# Tuning a nanobody against an Asp23/Gls24 family protein

The target is an Asp23/Gls24 family envelope stress response protein from Actinomycetes.

Target sequence: MAEQPGKQQTATPADIVAEAVGSVPGVAGLHSGMFGEVGTYLPGRRVSGVRLSEGVTEVHVTLHFGAPVRQTAAQIRDVVATMVGGRVDVTVEDVVAPGYELDTEGSSRA

Starting nanobody, numbered sequentially along the chain: DVQLQASGGGSVQAGGSLRLSCVASQNIDSFYLMGWYRQVPGSQRERVALILSDLTLYAGSVEGRFTISRDNAKNSIYLQMNNLKPEDSAVYYCRAFTDYEYWGQGTQVTVSS

All structures and outcomes here are computed predictions rather than measurements, and real binding may differ.

## Round 1: p.Tyr32Ser

The change p.Tyr32Ser is predicted to outperform the starting design. In the binder's CDR1 loop, serine rests against target Ile16 just as tyrosine does, while binder Glu101 picks up contact with target Gln8. The aromatic ring appears dispensable, and this variant becomes the current lead.

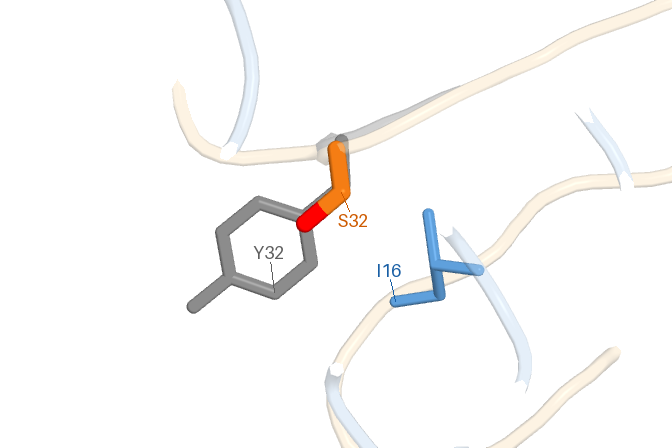
Close-up of p.Tyr32Ser, with the old side chain in gray, the new one in orange and target Ile16 in blue. Throughout, dashed lines are the polar contacts of just the one model drawn; a bond that most other predictions lack is treated as absent in the text.

## Round 2: p.Glu101Ser

Relative to the current lead, p.Glu101Ser makes a far poorer predicted binder. This CDR3 position keeps its backbone hydrogen bonds with target Gln8 and Gln9 but stops packing against Gln8. Serine may be too short to support the backbone pairing, so Glu101 stays.

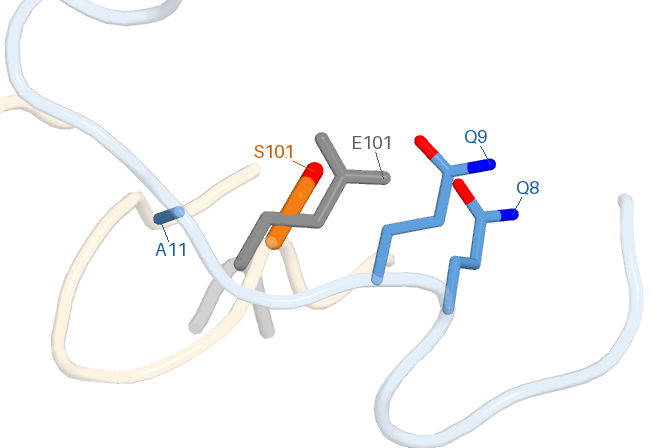
The change p.Glu101Ser beside target Gln8, Gln9 and Ala11.

## Round 3: p.Arg95His

The binding prediction for p.Arg95His is a loss. Arg95, in CDR3, forms a salt bridge with target Glu19. With histidine, the nanobody docks differently and this position meets target Thr82. A shorter, mostly neutral side chain probably cannot replace the charge pair. Arginine is kept.

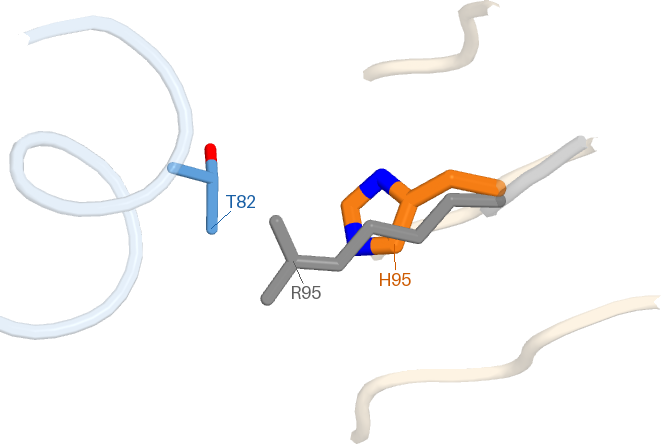
The change p.Arg95His near target Thr82, with the old binder overlaid on the new pose.

## Round 4: p.Thr98Tyr

With p.Thr98Tyr, predicted binding goes up. Threonine at this CDR3 position only grazes target Ala11 and Ile16, and tyrosine grazes just Ala11, so the benefit may be indirect. Binder Phe97 now reaches target Asp15, while binder Glu101 trades packing against target Gln8 for a hydrogen bond to Gln9 and contact with Ala11. Tyr98 joins the current lead.

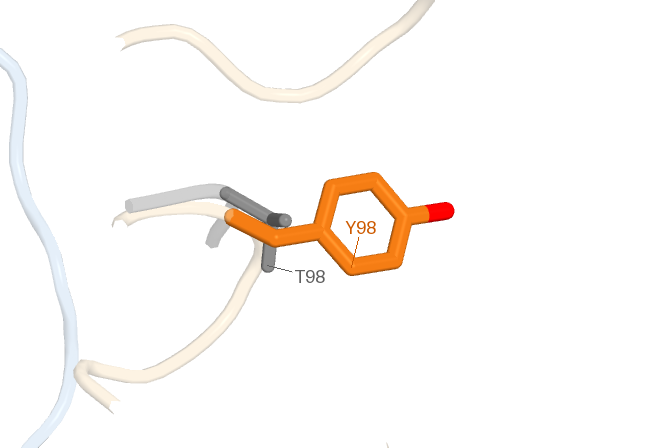
The change p.Thr98Tyr, with no target residue close enough to draw.

## Round 5: p.Leu50Thr

The change p.Leu50Thr is expected to underperform the current lead by a wide margin. Leu50, in CDR2, lies against target Glu19 and Ser23. Threonine hydrogen-bonds to Ser23 but gives up Glu19, the pose shifts, and binder Arg47 loses its own hydrogen bond to target Ser23. The new polar contact seems a poor exchange for leucine's nonpolar bulk, and it is dropped.

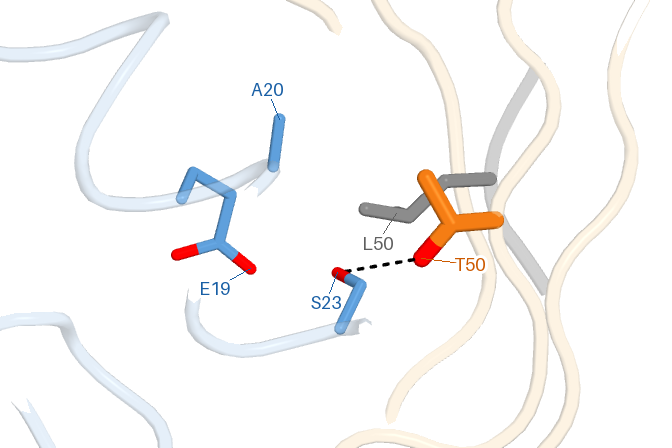
The change p.Leu50Thr among target Glu19, Ala20 and Ser23.

## Round 6: p.Arg95His

Against a current lead that now carries Tyr98, p.Arg95His makes a much weaker modelled binder. Again the salt bridge to target Glu19 disappears, and histidine meets target Thr82 in a different pose. Tyr98 evidently does not compensate, so the binder keeps Arg95.

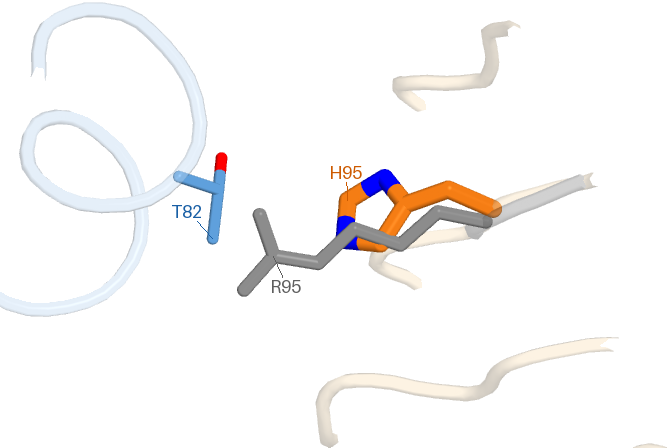
The change p.Arg95His and target Thr82, with the old binder superimposed on the new pose.

## Round 7: p.Tyr100Met

The computed result for p.Tyr100Met is a large loss. In CDR3, Tyr100 lies along target loop residues Lys7, Gln9 and Thr10, whereas methionine touches Gln8 and Gln9. Binder Asp1 also loses its salt bridge to target Lys7. A broad ring may hold this loop better than a flexible chain, and tyrosine remains.

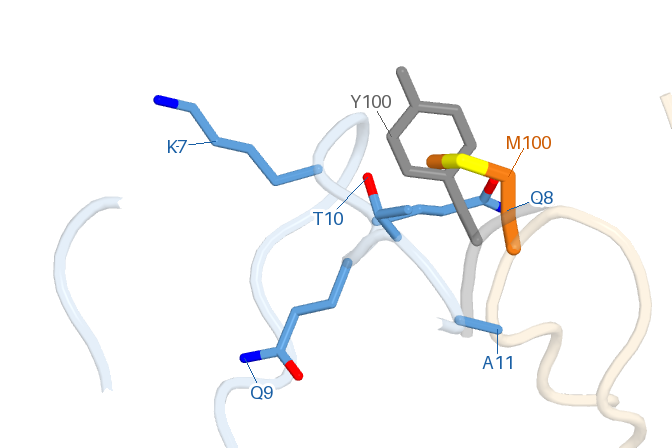
The change p.Tyr100Met along target residues Lys7 to Ala11.

## Round 8: p.Arg95Gln

With p.Arg95Gln, expected binding goes down sharply. The variant has no reliable docking arrangement, so its contacts cannot be read. Glutamine is polar but uncharged, which, alongside the histidine results, suggests that target Glu19 needs a long, positive partner here. The change is discarded.

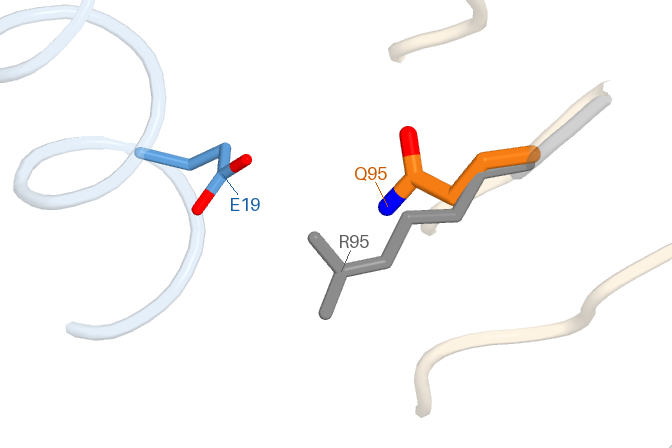
The change p.Arg95Gln near target Glu19, with the variant placed on the earlier pose.

## Round 9: p.Glu101His

The change p.Glu101His is predicted to underperform the current lead. Histidine removes a negative charge near target Asp15, packs against that residue and hydrogen-bonds to the backbone of target Thr10. However, it loses the backbone pairing with target Gln8 and glutamate's additional hydrogen bond to Gln9. Binder Asp1 and Trp103 also lose packing on that loop. These contacts seem to outweigh any relief from repulsion, so Glu101 stays.

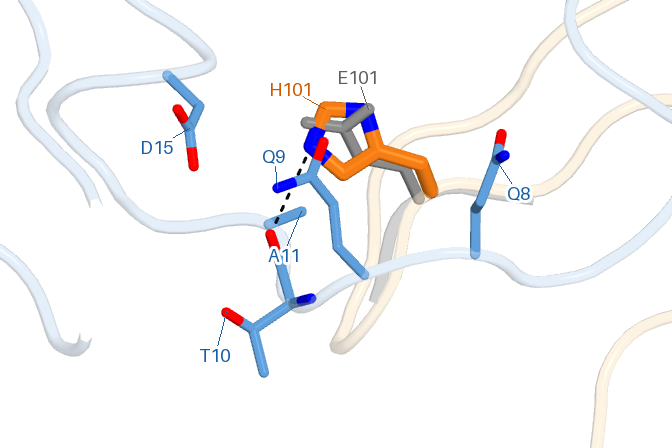
The change p.Glu101His beside target Gln8 to Ala11 and Asp15.

## Round 10: p.Leu57Val

Compared with the current lead, p.Leu57Val makes a far poorer predicted binder. Leu57, in CDR2, sits against target helix residues Ala20, Ser23 and Val79, and the valine variant cannot be placed with confidence. Valine is also hydrophobic, so its shorter reach or different branching is the likely problem. Leucine is retained.

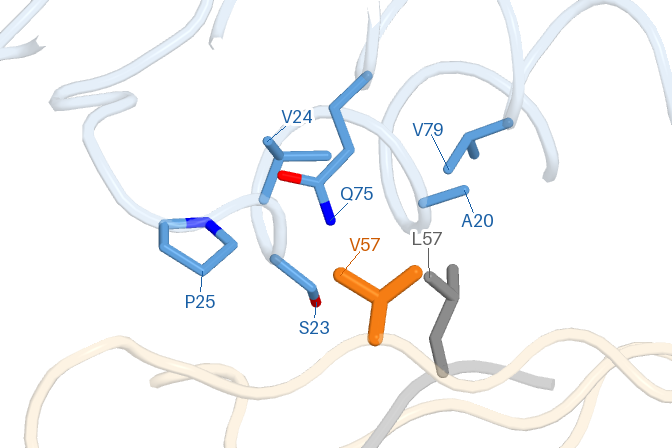
The change p.Leu57Val among target residues including Ala20, Ser23 and Val79.

## Round 11: p.Tyr100Arg

The binding prediction for p.Tyr100Arg is a heavy loss. Without tyrosine against target Lys7, Gln9 and Thr10, no dependable complex emerges. Like methionine, arginine lacks an aromatic ring, and its charge may also repel target Lys7. The current lead keeps Tyr100.

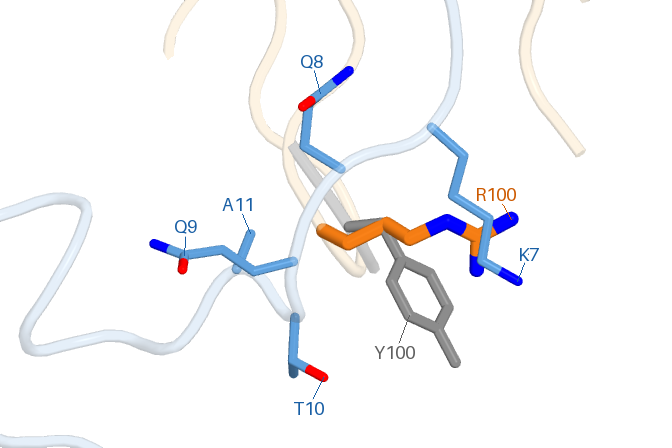
The change p.Tyr100Arg beside target Lys7 to Ala11, with the variant overlaid on the earlier pose.

## Round 12: p.Phe97Val

With p.Phe97Val, modelled binding falls steeply. Phe97, in CDR3, spans target Ala11 in the loop and Asp15, Ile16 and Glu19 in the helix. Valine leaves the binding mode uncertain, plausibly because it is too small to bridge those surfaces. Phenylalanine stays.

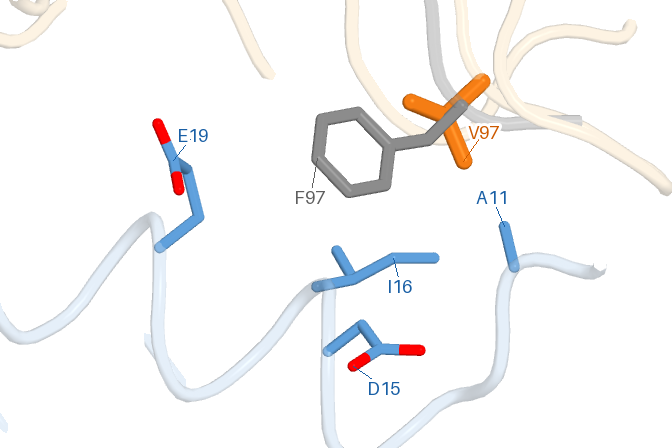
The change p.Phe97Val facing target Ala11, Asp15, Ile16 and Glu19.

## Round 13: p.Leu57Lys

The change p.Leu57Lys is expected to fall far behind the current lead. Leucine's fit against target Ala20, Ser23 and Val79 again gives way to an unresolved pose. Lysine has length, but it would bring charge to a largely nonpolar patch. Both shape and hydrophobicity appear to matter, and the binder keeps Leu57.

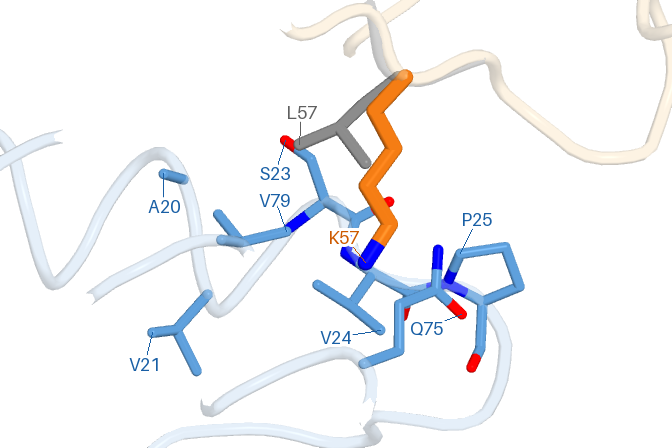
The change p.Leu57Lys near target Ala20, Ser23 and Val79, with the variant set on the earlier pose.

## Round 14: p.Leu33Trp

Relative to the current lead, p.Leu33Trp makes a much poorer computed binder. Leu33, in CDR1, nestles against target Ile16 and Glu19, while the tryptophan variant finds no convincing position. Its large ring system may crowd the helix, and the change is not kept.

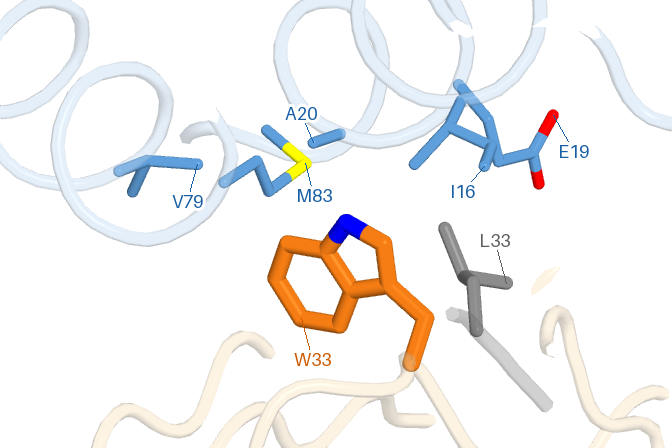
The change p.Leu33Trp among target Ile16, Glu19, Ala20, Val79 and Met83.

## Round 15: p.Tyr102Met

The predicted result for p.Tyr102Met is a large loss. Tyr102, at the end of CDR3, leans on target Lys7, and with methionine the complex has no trustworthy geometry. An aromatic face can cradle a lysine side chain, which may explain the preference. Tyrosine remains.

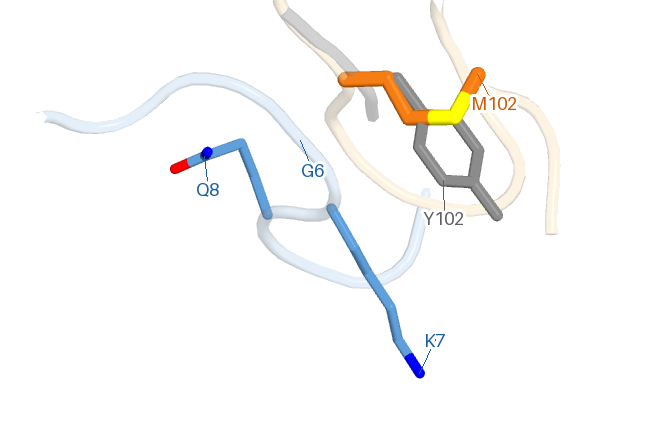
The change p.Tyr102Met beside target Gly6, Lys7 and Gln8, with the variant superimposed on the earlier pose.

## Round 16: p.Ser32His

With p.Ser32His, expected binding drops sharply. Histidine still touches target Ile16, but binder Glu101 loses hydrogen bonds to target Gln8 and Gln9, and binder Asp1 loses packing on target Lys7. Serine now ranks above both tyrosine and histidine, suggesting that a small residue suits this spot. It stays.

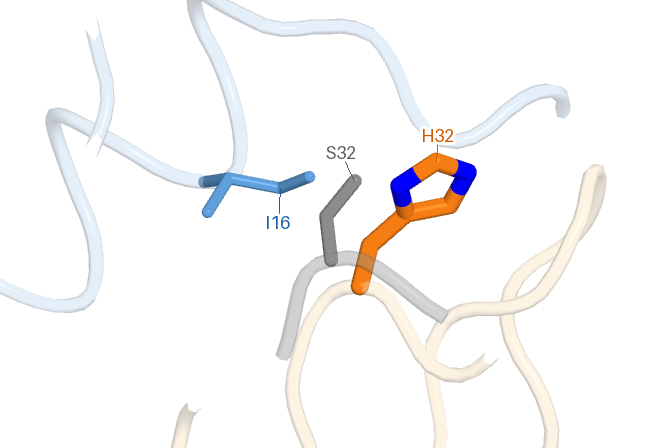
The change p.Ser32His next to target Ile16.

## Round 17: p.Tyr98Ser

The change p.Tyr98Ser is predicted to underperform the current lead. Both residues merely brush target Ala11, with serine also skimming Ile16. Binder Tyr100 and Tyr102 gain contact with target Gln8, but binder Phe97 leaves target Asp15 and binder Asp1 loses its salt bridge to target Lys7. Tyr98 may help position its neighbors, and it is kept.

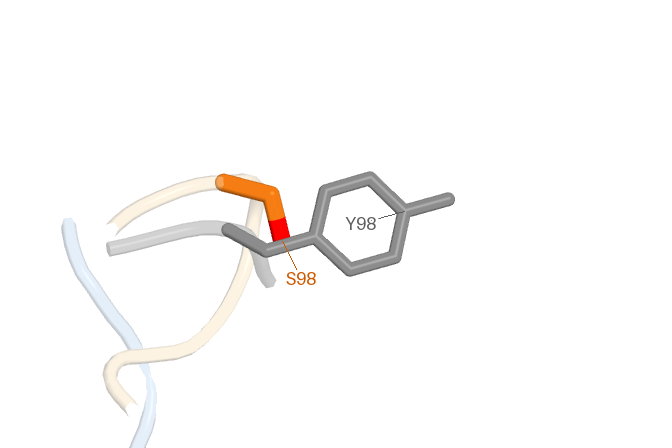
The change p.Tyr98Ser, with no target residue near enough to show.

## Round 18: p.Ser53Pro

Relative to the current lead, p.Ser53Pro makes a better predicted binder. Neither residue at this CDR2 position touches the target consistently. Elsewhere, binder Arg45 gains a hydrogen bond to the backbone of target Glu3, while binder Arg47 loses its bond to target Ser23. Proline might stiffen CDR2 helpfully, but the contacts do not clearly explain the gain. Pro53 is carried forward.

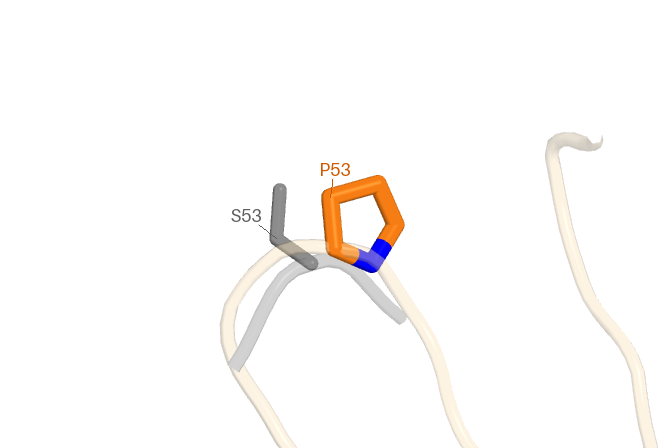
The change p.Ser53Pro, with no target residue close enough to appear.

## The final design

The best design combines p.Tyr32Ser, p.Ser53Pro and p.Thr98Tyr. It is predicted to bind far better than the starting nanobody, with a confidently modelled interface.

Final sequence: DVQLQASGGGSVQAGGSLRLSCVASQNIDSFSLMGWYRQVPGSQRERVALILPDLTLYAGSVEGRFTISRDNAKNSIYLQMNNLKPEDSAVYYCRAFYDYEYWGQGTQVTVSS

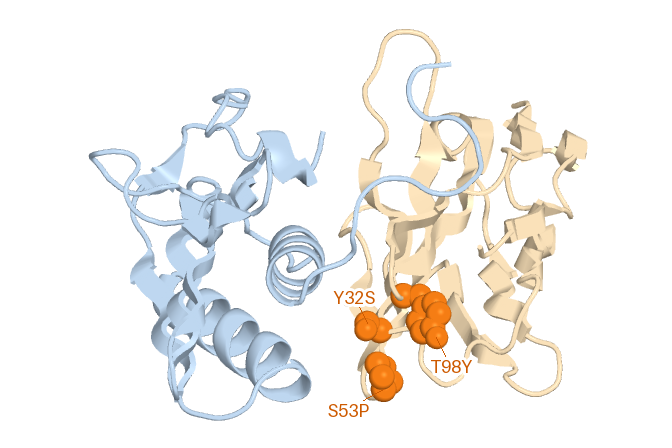
The final complex, with the target in pale blue, the binder in pale orange and side chains that differ from the start as orange spheres.

## What this target wants from a binder

The predictions favor a binder that holds both the target's helices and its N-terminal loop. On the helices, target Glu19 is central, forming salt bridges with binder Arg95 and Arg47 and a hydrogen bond with binder Tyr37. Around it, the preferred binder side chains are hydrophobic and closely sized: leucine at positions 33, 50 and 57, and phenylalanine at 97.

Along the target loop, the models favor backbone pairing through binder Asp99, Glu101 and Trp103, supported by aromatic Tyr100 and Tyr102. Glutamate is preferred at 101 despite nearby target Asp15. The predicted gains come from the binder's periphery, with a small serine at 32, proline at 53 and tyrosine at 98.

The predictions argue against removing the binder's positive charge at 95, giving up its rings at 97, 100 or 102, adding bulk at 32 or 33, or putting shorter or more polar side chains at 50 and 57.